Our target was a calcium-binding protein from Cytophagales, or possibly one domain of it. The site combined an acidic stretch of helix and loop with strands bearing hydrophobic side chains.

The target's sequence: MLSEEEIEQKIYDEIIVDCYDELEASAGWYNYLEENLLFPFKATAQLKKRAGSTELQEVEILGLASRPEDFTGKDFNLQMQSGDYIFPVAYSQLSNLRASPETLEAFTVWDYWVRK

The starting design, a 94-residue helical minibinder: HPPSKEERHRRVRRRRRDQTPEERERDRREYLQEQLRTLQRYVELGDNPIAIQWLGDEIEELIEKDKALTEESRRRLLERLERIRQRHEELERQ

Folding the sequences together gives this model.
Amino acid sequence: MLSEEEIEQKIYDEIIVDCYDELEASAGWYNYLEENLLFPFKATAQLKKRAGSTELQEVEILGLASRPEDFTGKDFNLQMQSGDYIFPVAYSQLSNLRASPETLEAFTVWDYWVRK
Amino acid sequence: HPPSKEERHRRVRRRRRDQTPEERERDRREYLQEQLRTLQRYVELGDNPIAIQWLGDEIEELIEKDKALTEESRRRLLERLERIRQRHEELERQ
Repeated sequence: MLSEEEIEQKIYDEIIVDCYDELEASAGWYNYLEENLLFPFKATAQLKKRAGSTELQEVEILGLASRPEDFTGKDFNLQMQSGDYIFPVAYSQLSNLRASPETLEAFTVWDYWVRK
Repeated sequence: HPPSKEERHRRVRRRRRDQTPEERERDRREYLQEQLRTLQRYVELGDNPIAIQWLGDEIEELIEKDKALTEESRRRLLERLERIRQRHEELERQ
């Protein structure tokens, strides 16, 4: 498990180093996540029904769906597969990730960044 | 020689830095149009109505939250989504 100091070092010395503005920092996050998230992996997706209730579905995560400019907020999208259907889902709608240690570490670094 | 990891990362950062608002808007519009085409194909398959509804709702949120779209592009994308949803409801009645 990375310490907070190690996580901050990754962010400021590697992920967003030499970035001049929010869009360049977003591309830095895209680069880091694209390289360090190992696909595919399984997760539980929170399905929102029109009546407002929530249902959980087991899915496979195939890749990033967000583009380099889409990492300026607290969330981003992943490509999920459910049966024959492939479509984007927000990272915040996923739980119970069954992924490699490298992938879980990358998510931990992102989680730290957005909770600040 | 294929580009190195560092070269690839620099290219992505430089492209973002140099992209005009008009280029960003076009790229976002084209991406969302592709998502709508995918939804349309899934509506015609029709064998998982809950997943189709989920995808439609996610596309709607993507369109509404997008900061690069013009209001006209946003309106047209939402109109297309509504037509796809109406097609889905029509097929569900059959």

Nothing here was measured: the structures were computed, and each mutation's effect was inferred from the predicted interface. Every mutant of the binder was made from the working design, the best so far, and replaced it only if it ranked higher.

## Position 57

The first mutation was aspartate 57 to isoleucine, in helix 3, where the aspartate grazed the target's Arg50. The predicted hold on the target was unchanged. Ile57 rested against target Lys49, and binder Glu61 gained a salt bridge to target Lys48, but these extra contacts brought no evident benefit.

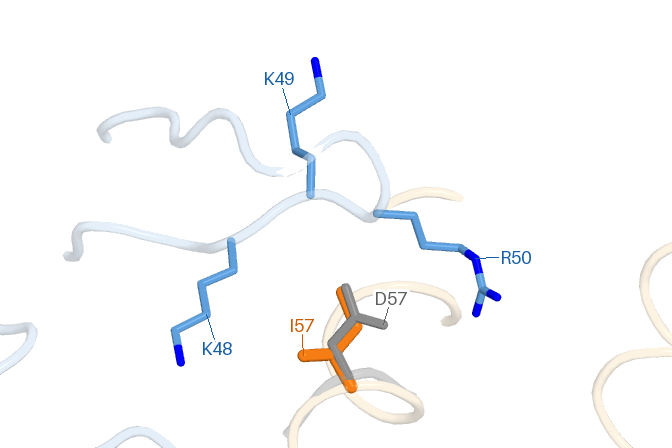
Aspartate 57 to isoleucine, with the old side chain gray, the new one orange, and target Lys48, Lys49 and Arg50 blue. Dashes in these pictures mark polar contacts in a single prediction; the text follows the consensus of the predictions, so the two can differ.

## Positions 35 and 48

Next came glutamine 35 to glycine and asparagine 48 to tyrosine. Gln35, in helix 2, brushed target Pro88, while loop residue Asn48 lay against target Tyr85 and made a backbone hydrogen bond to it. Predicted affinity diminished. The binder could not be placed reliably; glycine may have destabilized the helix, or tyrosine crowded the loop.

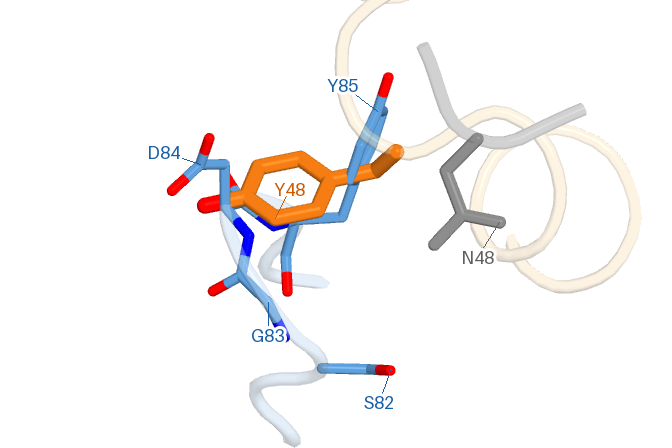
Asparagine 48 to tyrosine, overlaid on the earlier pose beside target Ser82, Asp84 and Tyr85.

## Positions 42 and 51

This mutant paired tyrosine 42 to phenylalanine with alanine 51 to proline. Tyr42, in helix 2, touched target Tyr85 and hydrogen-bonded to the Ile86 backbone; Ala51, in helix 3, touched target Tyr85 and Phe87. Afterward, the binder was expected to bind more loosely. Its position was uncertain. Proline, lacking a backbone amide hydrogen, may have distorted the helix.

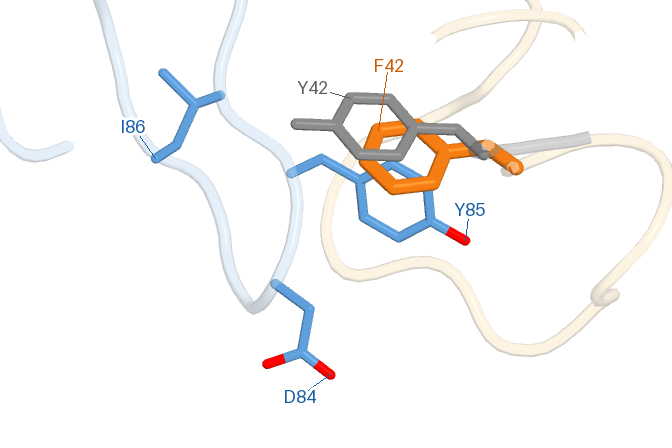
Tyrosine 42 to phenylalanine, overlaid on the earlier pose beside target Tyr85 and Ile86.

## Positions 9 and 62

Histidine 9 to arginine came with leucine 62 to serine. His9, in helix 1, hydrogen-bonded to target Asn31 and Glu35; Leu62 skimmed target Asn77 and Pro88. The prediction put this mutant on par with the working design. Arg9 kept the Asn31 contacts and formed a salt bridge with Glu35, apparently an even trade of polar interactions.

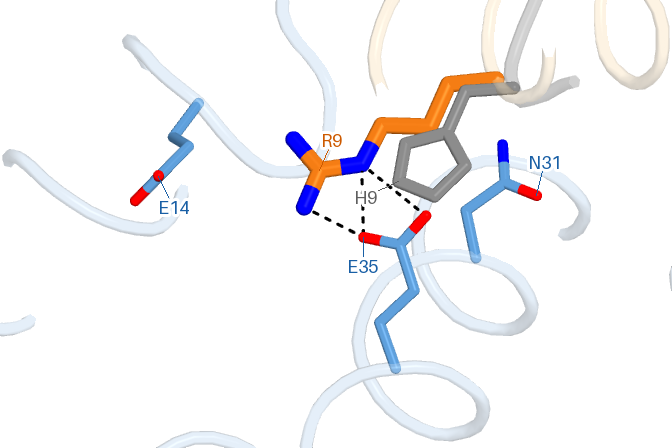
Histidine 9 to arginine, with target Glu14, Asn31 and Glu35.

## Position 46

Glycine 46 to valine changed a loop residue at the edge of target Tyr85. The modelled hold loosened, and no dependable arrangement emerged. Glycine allows backbone angles that branched valine resists, so the turn may have needed that freedom.

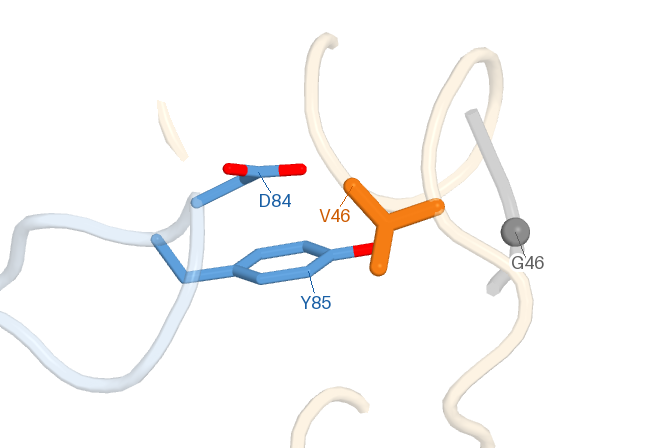
Glycine 46 to valine, overlaid on the earlier pose beside target Asp84 and Tyr85.

## Positions 42 and 58

Tyrosine 42 to glutamine replaced the ring against target Tyr85, while glutamate 58 to lysine reversed a charge in helix 3 that grazed target Pro88 and Gln93. Computed affinity fell, and the contacts were too uncertain to read. Either losing the ring or placing lysine near the nonpolar proline could have been responsible.

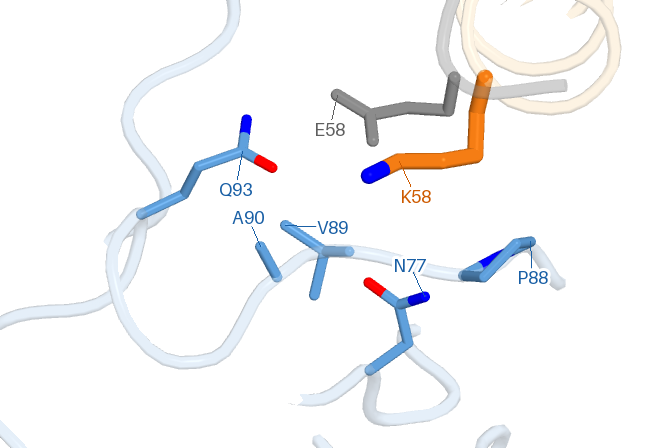
Glutamate 58 to lysine, with target Asn77, Pro88 and Gln93.

## Position 30

Glutamate 30 to arginine altered a helix 2 residue with no lasting target contact. The binder was predicted to bind as before. Arginine found no steady partner either, which probably explained the indifference to charge.

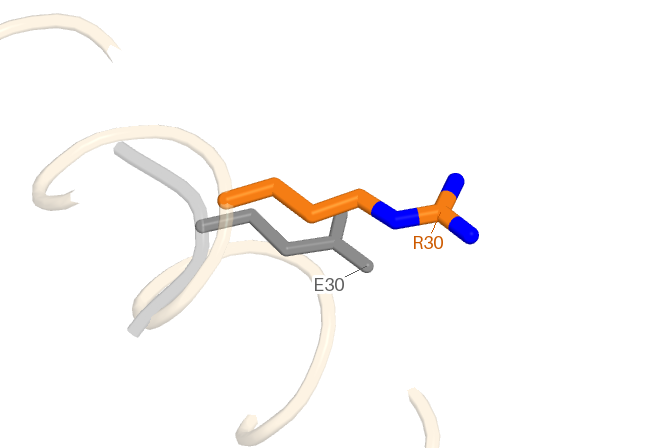
Glutamate 30 to arginine, with no target residue near enough to draw.

## Position 16

Arginine 16 to leucine changed a helix 1 residue lying against target Leu23 and Pro68. The mutant was predicted to bind far more tightly and became the working design. Leu16 nestled against target Ala27, Pro68 and Glu69, and binder Arg13 gained a hydrogen bond to the target's Val17 backbone. A compact hydrophobic side chain probably suited the alanine and proline better, perhaps letting the helix settle.

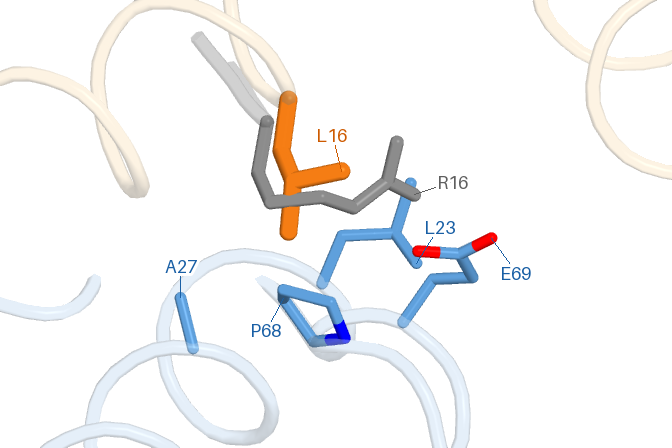
Arginine 16 to leucine, with target Leu23, Ala27, Pro68 and Glu69.

## Positions 13 and 57

Arginine 13 to glutamate came with aspartate 57 to glutamate. Arg13 made that bond to target Val17, whereas Asp57 had no consistent partner. The predicted hold loosened greatly. Glu13 only brushed target Ala27 and Asn31, and Glu57 remained unengaged. Position 13 was the likelier cause, though not isolated: glutamate cannot donate that hydrogen bond, and it added negative charge near an acidic surface.

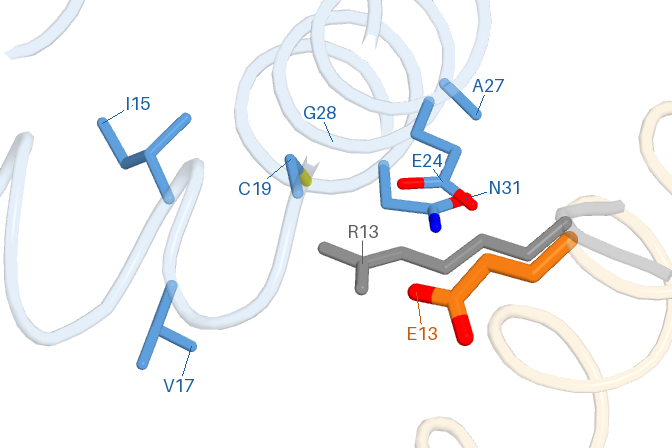
Arginine 13 to glutamate, with target Val17, Glu24, Ala27 and Asn31.

## Positions 13 and 16

Arginine 13 to valine and leucine 16 to arginine replaced both the donor to target Val17 and the side chain against target Ala27 and Pro68. Predicted affinity dropped sharply, with no trustworthy placement of the binder. Presumably helix 1 had lost its hydrogen bond and its hydrophobic fit together.

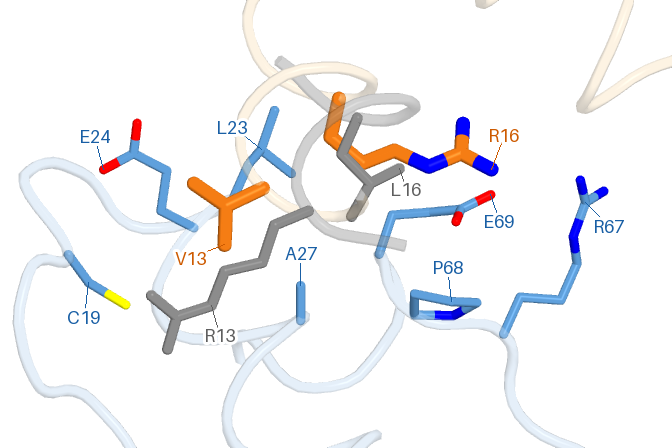
Arginine 13 to valine and leucine 16 to arginine, with target Leu23, Ala27 and Pro68.

## Positions 5 and 58

Lysine 5 to glutamine accompanied glutamate 58 to methionine. Lys5 formed a salt bridge with target Glu35, and Glu58 just reached target Pro88 and Gln93. Binding was expected to stay much the same. Gln5 still touched Glu35 without the charge pairing, Met58 leaned on Pro88, and binder Val12 lost contact with target Tyr30. Small gains and losses may have cancelled.

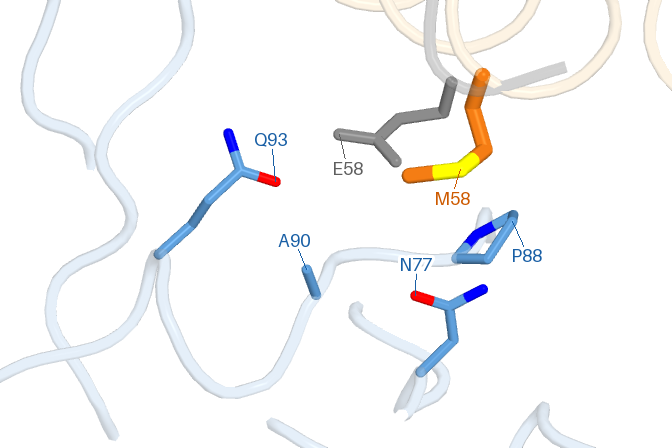
Glutamate 58 to methionine, with target Asn77, Pro88 and Gln93.

## Positions 31 and 47

Then came tyrosine 31 to methionine and aspartate 47 to tyrosine. Tyr31 lay against target Arg67; Asp47 hydrogen-bonded to target Tyr85, near the like-charged Asp84. The mutant was modelled as far looser than the working design.

Met31 still touched Arg67, and Tyr47 reached target Tyr85, Phe87 and the Ser82 backbone. However, binder Arg13 lost its bond to target Val17, and binder Arg15 approached the target's positive Arg67. Disturbance of helix 1, from either mutation, may have outweighed the local gains.

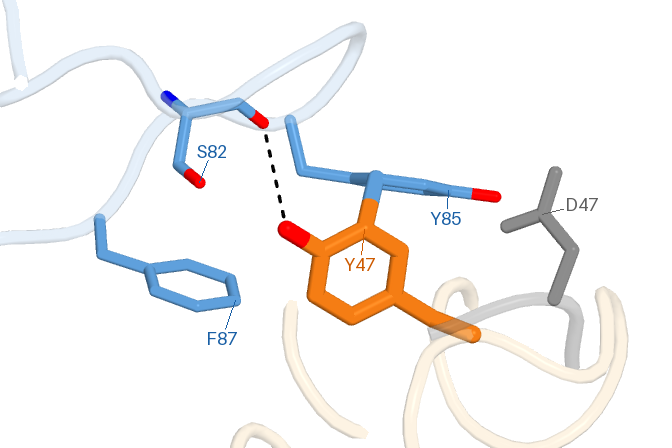
Aspartate 47 to tyrosine, with target Ser82, Tyr85 and Phe87.

## Position 42

Tyrosine 42 to aspartate replaced a ring that touched target Tyr85 and Ile86 and hydrogen-bonded to the latter's backbone. The computed hold loosened. Asp42 kept only the Tyr85 contact, and binder Arg15 again neared target Arg67. A short, charged side chain probably covered this hydrophobic surface poorly.

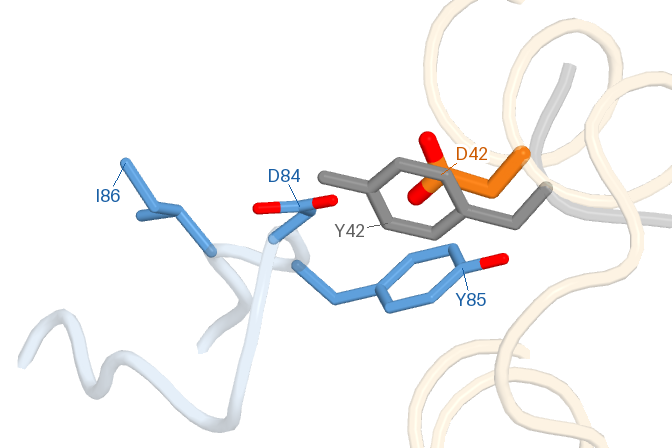
Tyrosine 42 to aspartate, with target Asp84, Tyr85 and Ile86.

## Positions 50 and 67

Isoleucine 50 to histidine was paired with lysine 67 to isoleucine. Ile50, in helix 3, touched target Leu47; Lys67, in a loop, had no regular partner. Predicted affinity was retained. His50 merely grazed target Lys49 and Ile67 stayed free, suggesting that this design depended little on either position.

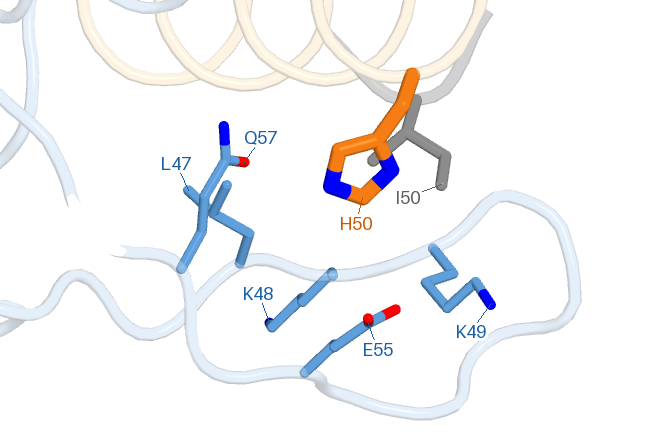
Isoleucine 50 to histidine, with target Leu47, Lys49 and Glu55.

## Positions 54 and 58

Tryptophan 54 to asparagine and glutamate 58 to isoleucine sat a turn apart in helix 3. Trp54 covered target Leu47, Phe87 and Val89, while Glu58 skimmed Pro88 and Gln93. The binder was expected to bind far more tightly, and both mutations were carried forward.

Asn54 kept the Leu47 contact and hydrogen-bonded to the target's Lys48 backbone, while Ile58 pressed against target Asn77 and Pro88. Binder Lys67 gained a salt bridge to target Glu22, and binder Gln53 left target Arg50. Methionine at 58 had also reached Pro88 without a net gain, so that contact alone seemed insufficient. Less bulk at 54 and a branched neighbor may have seated the helix together.

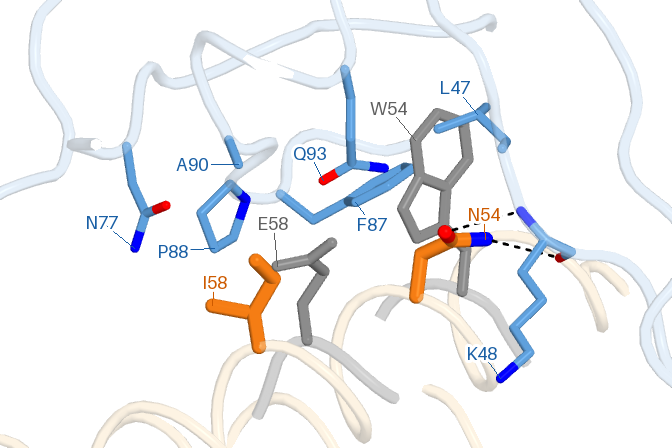
Tryptophan 54 to asparagine and glutamate 58 to isoleucine, with target Leu47, Lys48, Asn77 and Pro88.

## Positions 50 and 55

Isoleucine 50 to valine came with leucine 55 to phenylalanine. Ile50 touched target Leu47 and Lys49, and Leu55 touched target Pro88. This mutant was predicted to be tighter and became the working design.

Both positions kept those partners, and Val50 added target Glu55. Binder Tyr42, Leu45 and Asn48 gained contacts with target Phe87, Tyr85 and Gln57, respectively, while binder Asp47, Asn48 and Ala51 each lost an interaction with Tyr85. The benefit may have come from this repacking, and neither mutation could be credited alone.

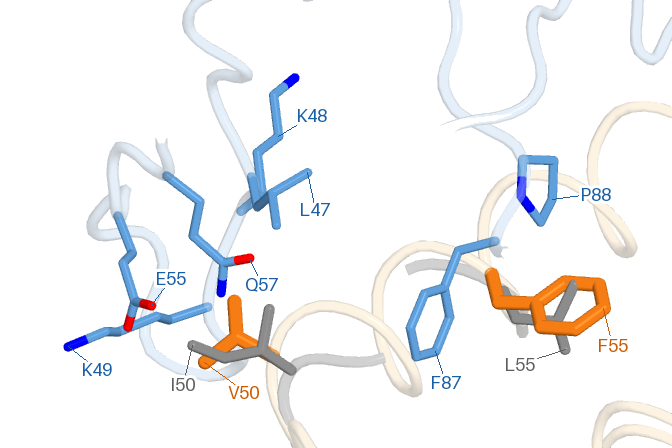
Isoleucine 50 to valine and leucine 55 to phenylalanine, with target Leu47, Lys49, Glu55 and Pro88.

## Position 53

Glutamine 53 to aspartate changed a residue that now lay against target Lys49 and Arg50, hydrogen-bonding to the latter's backbone. The modelled hold was unchanged. Asp53 preserved those contacts. Binder Glu82 and Arg85 also reached Arg50, and binder Asn54 bonded to the target's Lys48 backbone; why this brought no gain was unclear.

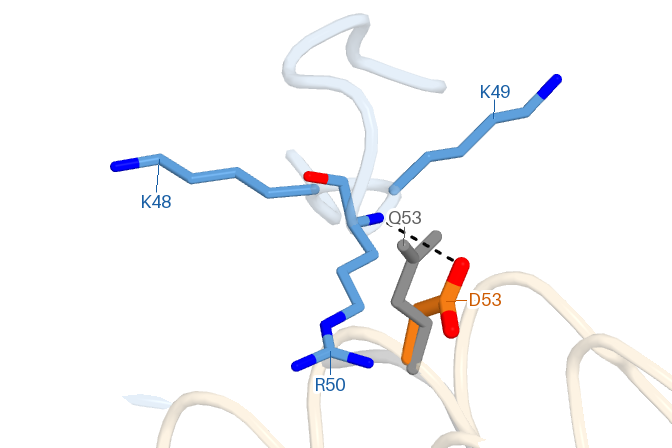
Glutamine 53 to aspartate, with target Lys48, Lys49 and Arg50.

## Position 42 again

Tyrosine 42 to phenylalanine now appeared alone. The tyrosine touched target Tyr85 and Phe87 and hydrogen-bonded to the Ile86 backbone. Computed affinity held steady. Phe42 kept both aromatic contacts without the hydrogen bond, suggesting that the ring mattered most. That also cast suspicion on proline in the earlier pairing, although the background had changed.

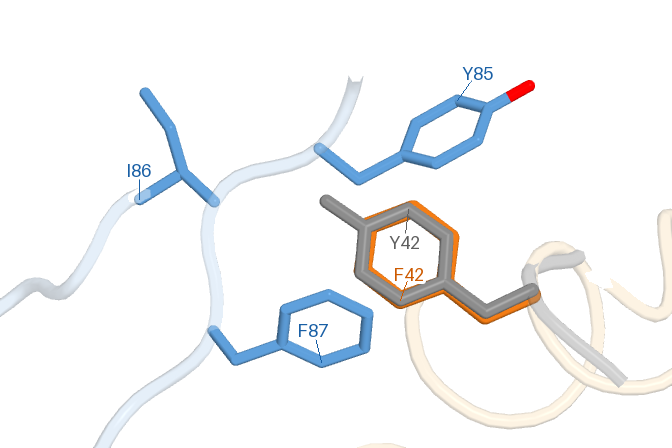
Tyrosine 42 to phenylalanine, with target Tyr85, Ile86 and Phe87.

## Position 67

Lysine 67 to arginine exchanged the loop residue paired with target Glu22. The binder was predicted to bind as before. Arginine kept the salt bridge, so either positive side chain seemed to serve.

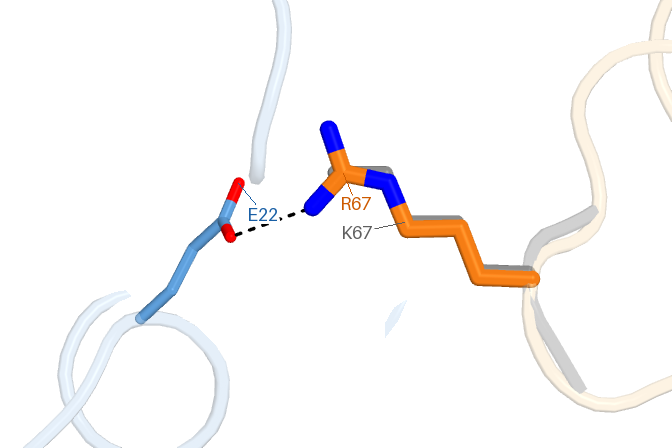
Lysine 67 to arginine, with target Glu22.

## What the predictions favored

The best design ranked far above the start. It carried arginine 16 to leucine, isoleucine 50 to valine, tryptophan 54 to asparagine, leucine 55 to phenylalanine and glutamate 58 to isoleucine.

Its sequence: HPPSKEERHRRVRRRLRDQTPEERERDRREYLQEQLRTLQRYVELGDNPVAIQNFGDIIEELIEKDKALTEESRRRLLERLERIRQRHEELERQ

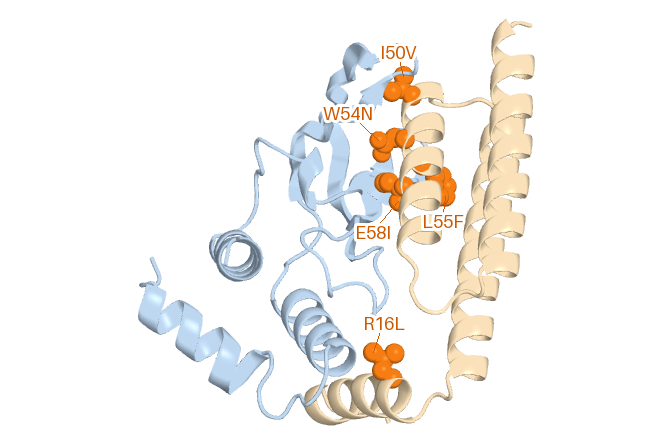
The final complex, with the target pale blue, the binder pale orange, and side chains differing from the start as orange spheres.

On the target's acidic side, the predictions favored a hydrophobic leucine at binder position 16, against target Ala27 and Pro68, with binder Arg13 donating a hydrogen bond to the target's Val17 backbone. Along the strands, they favored an aromatic ring at binder position 42, against target Tyr85 and Phe87, and glycine in the turn at 46. In helix 3, they preferred small, polar Asn54 paired with hydrophobic Ile58, and Val50 paired with Phe55, together covering the target's Leu47 and Pro88.

They disfavored arginine at 16, valine at 46 and aspartate at 42. Combinations that removed Arg13, put proline or glycine into a helix, or put tyrosine at 47 or 48 also fared worse. Charge changes at 5, 9, 30 and 53 made little predicted difference. What this target seemed to want was close hydrophobic packing on both patches, supported by well-placed hydrogen bonds.